Mutations in a minibinder against protein adenylyltransferase

Target, protein adenylyltransferase: MELEKILETIRRIKPTLEKRYKVKSLALFGSYVRGEQKKTSDVDILVEFSEDADLFDLIALEEFLTEKLGIKVDVVPKNALRSELRESVFREAIKV

Starting binder: QNLPPREFLDQVVRDYGLPPYFSELIEMARRGLDKLIAEFNEVEGLVQAFLRMFERQIEKLSRY

Backbone model:
């Protein structure tokens, strides 16, 4: 699946993500954004959650996105990036 | 068996020596565990499954 199709799919379902999974914002990053993905590559999605989100929200969101894309999704909470990676990830990230 | 589930979560945090940038993940896990305890009467097996989910997220996010 191409980057543009992934973005289109996520944009289409974004209202559901916000309503059902406590998502405030999300962005794609990683190998699919850099054009370095392999067949086995996960889709990396940076997510800002509402303050009351819990681990069930994170896991359910990963499962929902994986189902919709047909590609394994890794959801990374925005504030869970270690400091040495933050600048490069934020620079490459494509906000949806 | 009447184990204190929050102490198991604290044990995982200590055992992994989680750095400060995991604070959001830890709080998400704590909120999830609180809901699990509030909704179920006999929770030991569910708490262990929950802690394994938390550990898998720790391993995943350690790569980022």
């Amino acid at each position: 699946m191409e980057l543009e199709k992934i973005l289109e799919t996520i944009r289409r379902i974004k209202p559901t993500l916000e309503k059902r999974y406590k998502v405030k914002s999300l962005a794609l990053f990683g190998s699919y954004v850099r054009g370095e993905q392999k067949k086995t590559s996960d889709v990396d999605i940076l997510v800002e959650f509402s303050e009351d989100a819990d681990l069930f929200d994170l896991i359910a969101l990963e499962e929902f996105l994986t189902e919709k894309l047909g590609i394994k999704v890794d959801v990374v909470p925005k504030n869970a990036l270690r400091s040495e990676l933050r600048e490069s990830v934020f620079r490459e990230a494509i906000k949806v | 068996q009447n184990l204190p589930p929050r102490e198991f979560l604290d044990q995982v945090v200590r055992d992994y020596g989680l750095p400060p940038y995991f604070s959001e993940l830890i709080e998400m896990a704590r909120r999830g565990l609180d809901k699990l305890i509030a909704e179920f009467n006999e929770v030991e097996g569910l708490v262990q499954a929950f802690l394994r989910m938390f550990e898998r997220q720790i391993e995943k996010l350690s790569r980022y």

All structures and outcomes here are computed predictions of the interface and its quality, unsupported by experiment.

1. The first step, p.Tyr21His in binder helix 2, was far superior to the start by the score and became the baseline. Both rings lay against target Leu81 and Arg82. Elsewhere, binder Gln57 gained contact with target Leu55, and binder Arg63 paired with target Asp42. The smaller polar ring may have let the binder settle more closely.

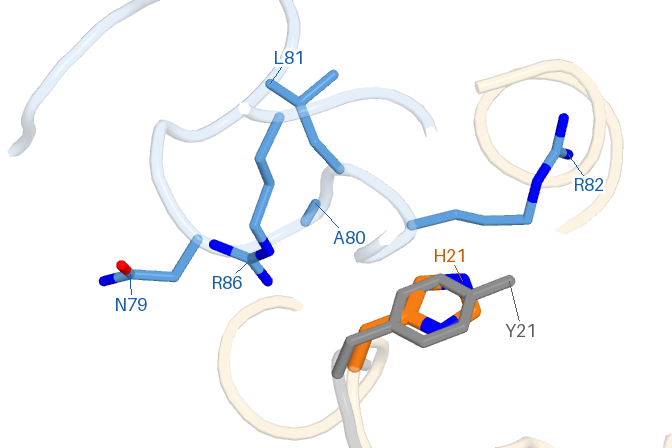
The p.Tyr21His site, with the old side chain gray, the new one orange, and target residues including Leu81 and Arg82 blue. Only one of the repeated predictions is pictured each time, with dashes for its possible hydrogen bonds; the discussion ignores those that don't recur across predictions.

2. Together, p.Leu61Phe in helix 3 and p.Tyr64Arg at the C terminus proved far inferior. Phenylalanine kept leucine's contacts with target Val76 and Pro77 and added Ala80. Arginine replaced tyrosine's hydrogen bonds to target Asp44 and Asp74 with salt bridges but no longer touched Phe29. Charge pairing may have been a poor substitute for aromatic packing, though either mutation could have been responsible.

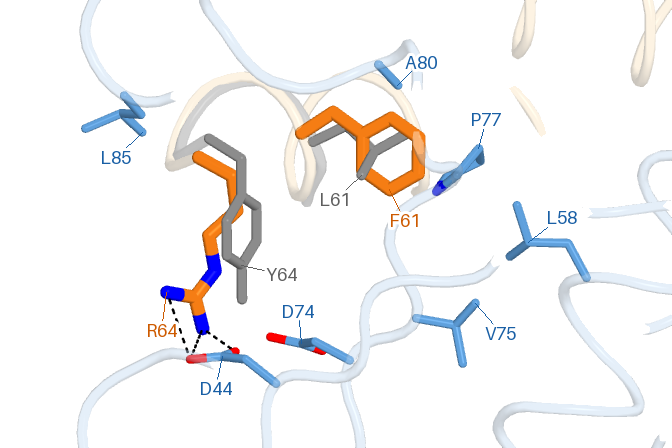
Mutations p.Tyr64Arg and p.Leu61Phe near target Asp44, Asp74, Pro77 and Ala80.

3. Combining p.His21Leu with p.Met53Val in helix 3 gave a far inferior score. Binder Leu21 retained target Arg82 but lost Leu81, while the shorter, branched Val53 traded target Phe56 for Leu55 and kept Ile59. Hydrogen bonds to target Asn79 and Arg82 also disappeared elsewhere. The effects of the two mutations could not be separated.

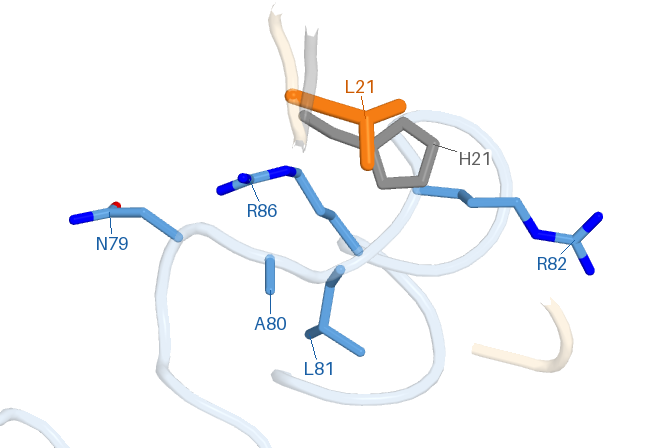
Mutation p.His21Leu beside target Ala80, Leu81 and Arg82.

4. With p.Phe8Gln in helix 1, the design was superior by the score, and the mutation was carried forward. Neither the aromatic ring nor the polar amide made lasting contact with the target, so the interface offered no explanation.

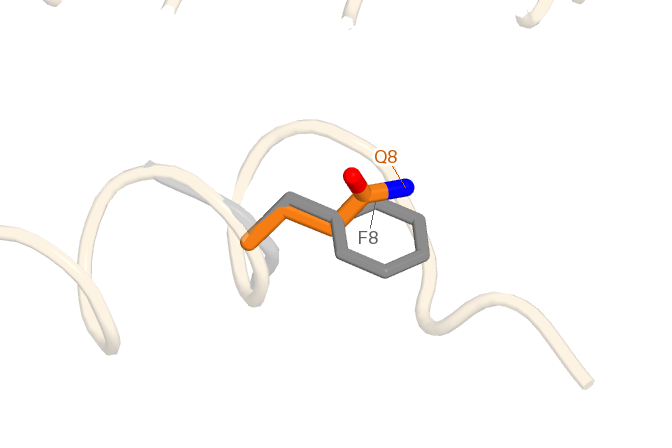
The p.Phe8Gln site, with no target residue close enough to draw.

5. Next came p.Ser62Glu in helix 3, which was far inferior to the baseline. Serine had only grazed target Arg82, whereas glutamate hydrogen-bonded to it through the binder backbone. That contact did not explain the loss, and the added negative charge found no salt-bridge partner on the target.

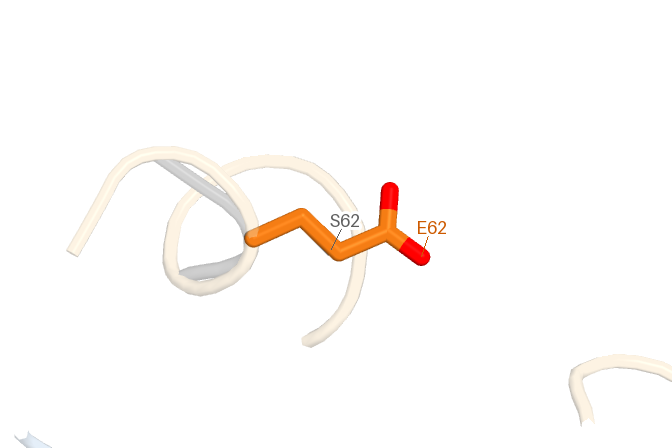
The p.Ser62Glu site, shown without target residues.

6. The helix 2 mutation p.Ala29Arg was far inferior by the score. Alanine had lightly brushed target Leu55, and the variant could not be placed reliably on the target. A long, charged side chain probably fitted badly beside that hydrophobic residue.

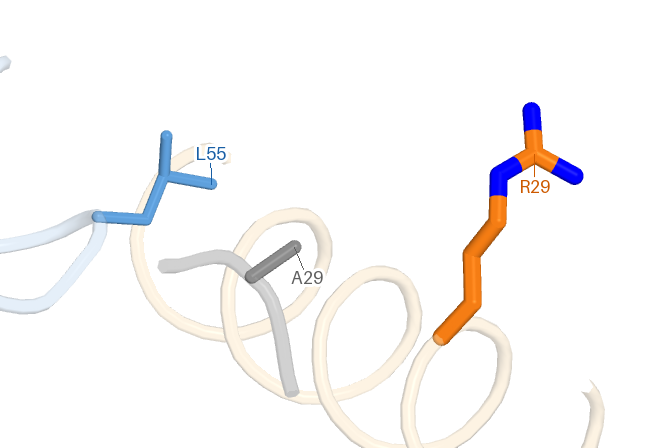
The p.Ala29Arg variant laid onto the earlier pose, beside target Leu55.

7. This step paired p.His21Met with p.Gln57His in helix 3, and the result was far inferior. In the baseline, binder His21 had rested on target Leu81 and Arg82, and binder Gln57 on target Leu55 and Leu58. The variant had no dependable predicted orientation, leaving it unclear which patch had suffered.

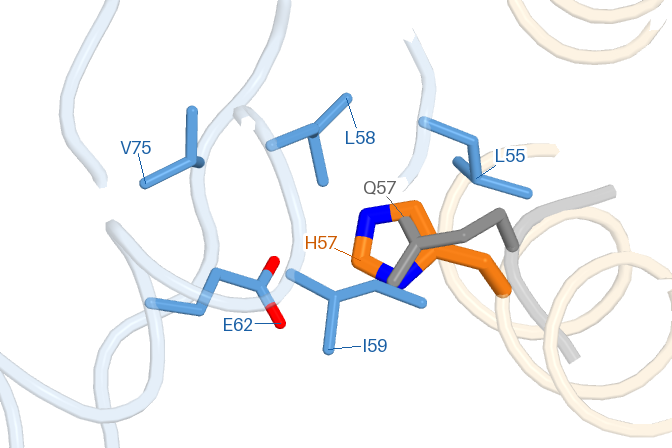
Mutation p.Gln57His with target Leu55, Leu58, Ile59 and Glu62.

8. After p.Lys35Met in helix 2, the score was essentially unchanged and the baseline stood. Lysine had formed a salt bridge with target Asp54 while sitting near the positive charge of target Lys22. Methionine leaned on target Phe56 instead. New hydrophobic contact and relief from repulsion plausibly offset the lost ion pair.

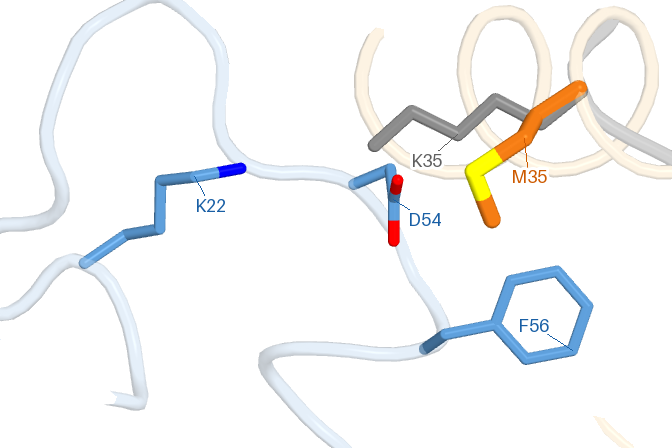
Mutation p.Lys35Met among target Lys22, Asp54 and Phe56.

9. Reversing a charge at the end of helix 3 with p.Arg63Asp made the design far inferior. Arginine's salt bridge to target Asp74 vanished, and aspartate only skimmed target Arg82 and Leu85. Binder Glu24 also stopped packing against target Asn79. A carboxylate was probably unwelcome near the target's acidic cluster of Asp42, Asp44 and Asp74.

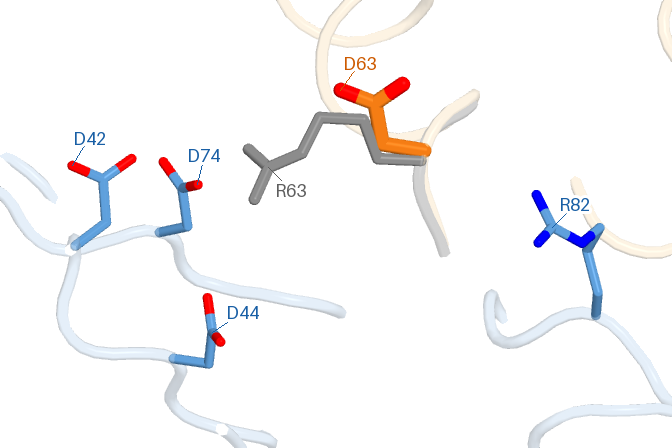
Mutation p.Arg63Asp with target Asp42, Asp44, Asp74 and Arg82.

10. By the score, p.Met28Leu in helix 2 was inferior. Leucine preserved the backbone hydrogen bond with target Leu55 and the contacts with Ala53 and Asp54, but missed Phe49. Binder Phe54 and Gln57 also came away from target Leu55. Methionine's longer, unbranched chain seemed better able to reach into this site.

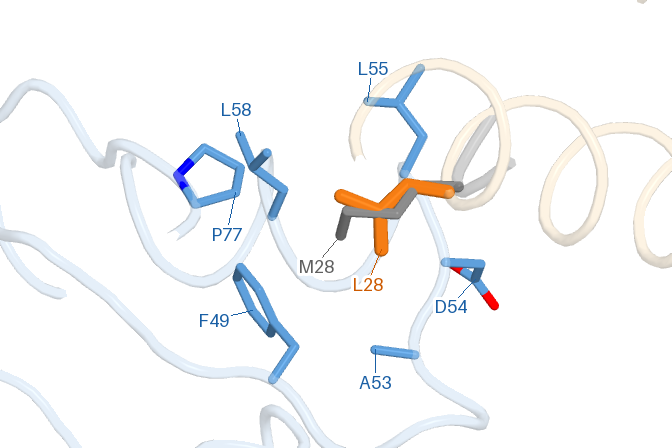
Mutation p.Met28Leu near target Phe49, Ala53, Asp54 and Leu55.

11. Two helix 3 mutations, p.Phe50Arg and p.Leu61Val, were jointly far inferior to the baseline. Binder Phe50 had covered target Leu55 and Phe56, and binder Leu61 had met target Val76 and Pro77. No convincing complex was predicted afterwards, perhaps because one hydrophobic patch now faced a charge and the other a shorter side chain.

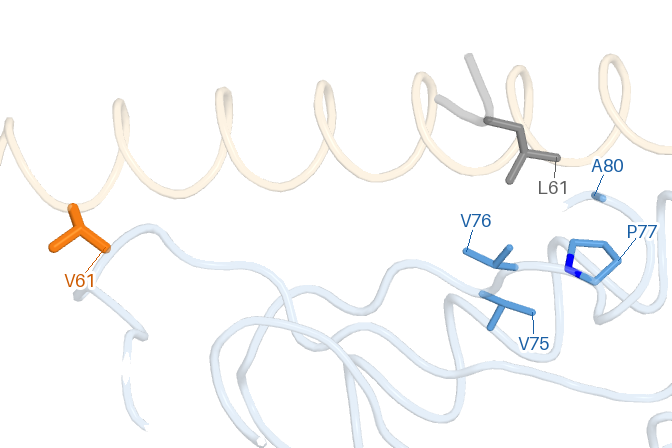
Mutation p.Leu61Val, with the variant laid onto the earlier pose, near target Val76 and Pro77.

12. In helix 2, p.Arg31His yielded a far inferior score. Arginine had hydrogen-bonded to the backbone of target Glu51 and Ala53 while lying along Asp52 and Asp54. Histidine kept only the Ala53 bond and Asp54 contact, and contacts with target Asn79 and Leu55 were lost elsewhere. It was presumably too short to span this acidic loop.

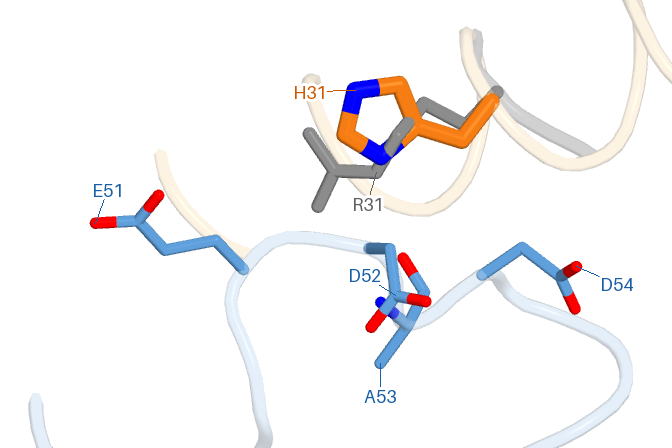
Mutation p.Arg31His beside target Glu51, Asp52, Ala53 and Asp54.

13. On its own, p.Leu61Val was inferior by the score. Valine gave up leucine's packing against target Val76 and Pro77 for a glancing contact with Ala80, and binder His21 lost target Leu81. Reach appeared to matter here. The drop was smaller than in step 11, suggesting that p.Phe50Arg had done additional harm there.

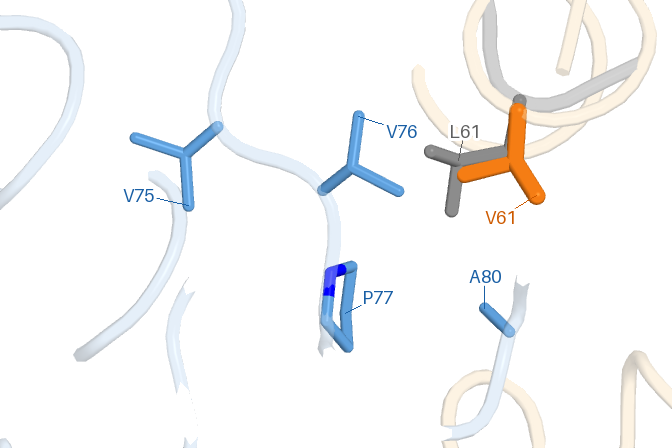
Mutation p.Leu61Val with target Val75, Val76, Pro77 and Ala80.

14. The combination of p.Val12Ile in helix 1 and p.His21Asn scored about level with the baseline and was not kept. Binder position 12 had no persistent target contact before or after. Asparagine exchanged histidine's contacts with target Leu81 and Arg82 for packing against Ala80 and a hydrogen bond to its backbone, possibly an even trade.

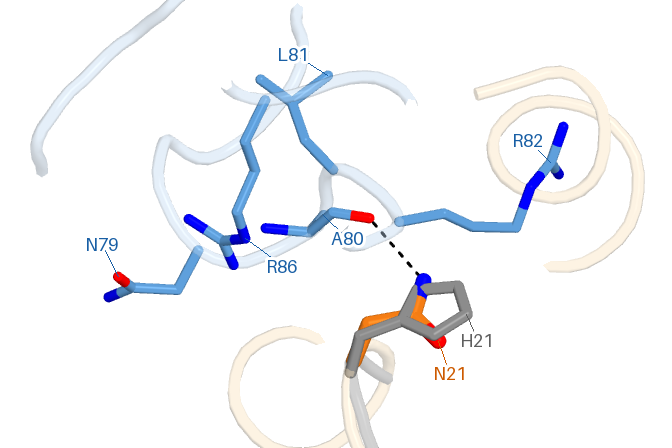
Mutation p.His21Asn near target Ala80, Leu81 and Arg82.

15. At the C terminus, p.Tyr64Ser was far inferior. Tyrosine had nestled against target Phe29, Asp44 and Val76 and hydrogen-bonded to Asp44 and Asp74. With serine, the binder's placement became uncertain. Serine retained a hydroxyl but lacked the ring that probably both filled the site and carried that group to the carboxylates.

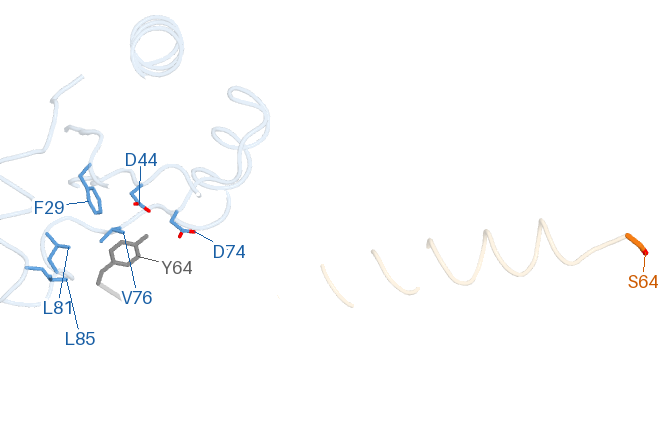
The p.Tyr64Ser variant laid onto the earlier pose, near target Phe29, Asp44, Asp74 and Val76.

16. Introducing p.Gln57Phe left the design inferior by the score. The ring kept target Leu58 and added Ile59 and Glu62, but lost Leu55. Binder Lys60 swapped its hydrogen bond to the target Val75 backbone for a salt bridge with Asp74, and binder Glu24 lost a hydrogen bond to target Asn79. The extra bulk may have disturbed these polar contacts.

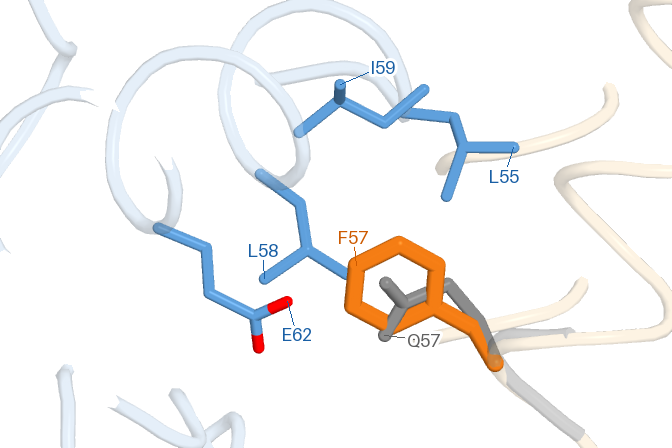
Mutation p.Gln57Phe among target Leu55, Leu58, Ile59 and Glu62.

17. The loop mutations p.Gln1Ser and p.Asn41Gly were together superior by the score, and both entered the baseline. Neither position engaged the target steadily in either form. Binder His21 gained target Ala80, while binder Glu24 lost its packing against target Asn79. These indirect shifts did not clearly explain the gain, and neither mutation could be credited alone.

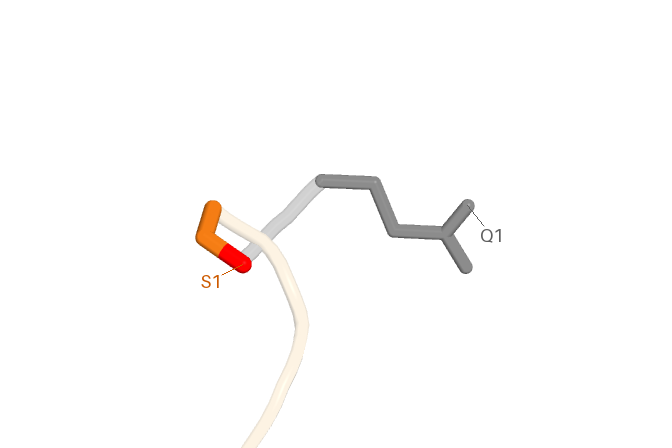
The p.Gln1Ser site, with the old binder laid onto the new pose and no target residue near enough to draw.

The best design carried p.Gln1Ser, p.Phe8Gln, p.Tyr21His and p.Asn41Gly. It was far superior to the start by the score, and its interface was predicted with confidence.

Final binder: SNLPPREQLDQVVRDYGLPPHFSELIEMARRGLDKLIAEFGEVEGLVQAFLRMFERQIEKLSRY

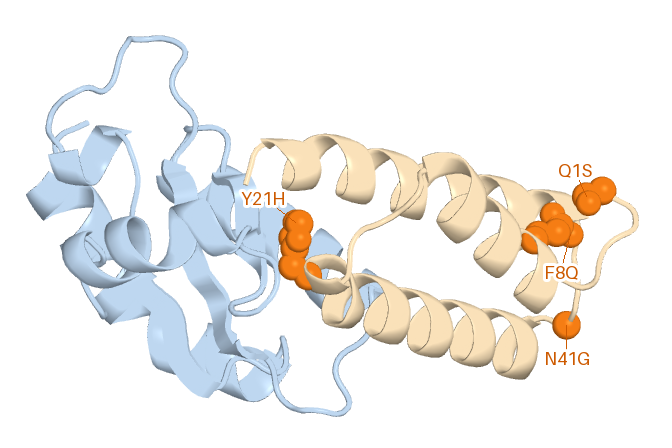
The whole final complex, with the target pale blue, the binder pale orange and side chains that differ from the start as orange spheres.

Overall, the predictions favored a binder with hydrophobic side chains of sufficient reach: Met28 extending to target Phe49, Phe50 and Met53 covering the target helix at Leu55, Phe56 and Ile59, and Leu61 against target Val76 and Pro77. They favored tyrosine at binder position 64, offering both a ring and hydrogen bonds, and arginines at 31 and 63 facing the target's acidic patches. Compact polar residues appeared to suit binder position 21, where histidine outscored tyrosine, and glutamine was preferred to phenylalanine at 57. Position 35 accepted lysine or methionine. The predictions argued against shortening the side chains at binder positions 28, 31, 61 and 64, placing acidic residues at 62 or 63, and putting arginine near target Leu55 at binder position 29 or, probably, 50.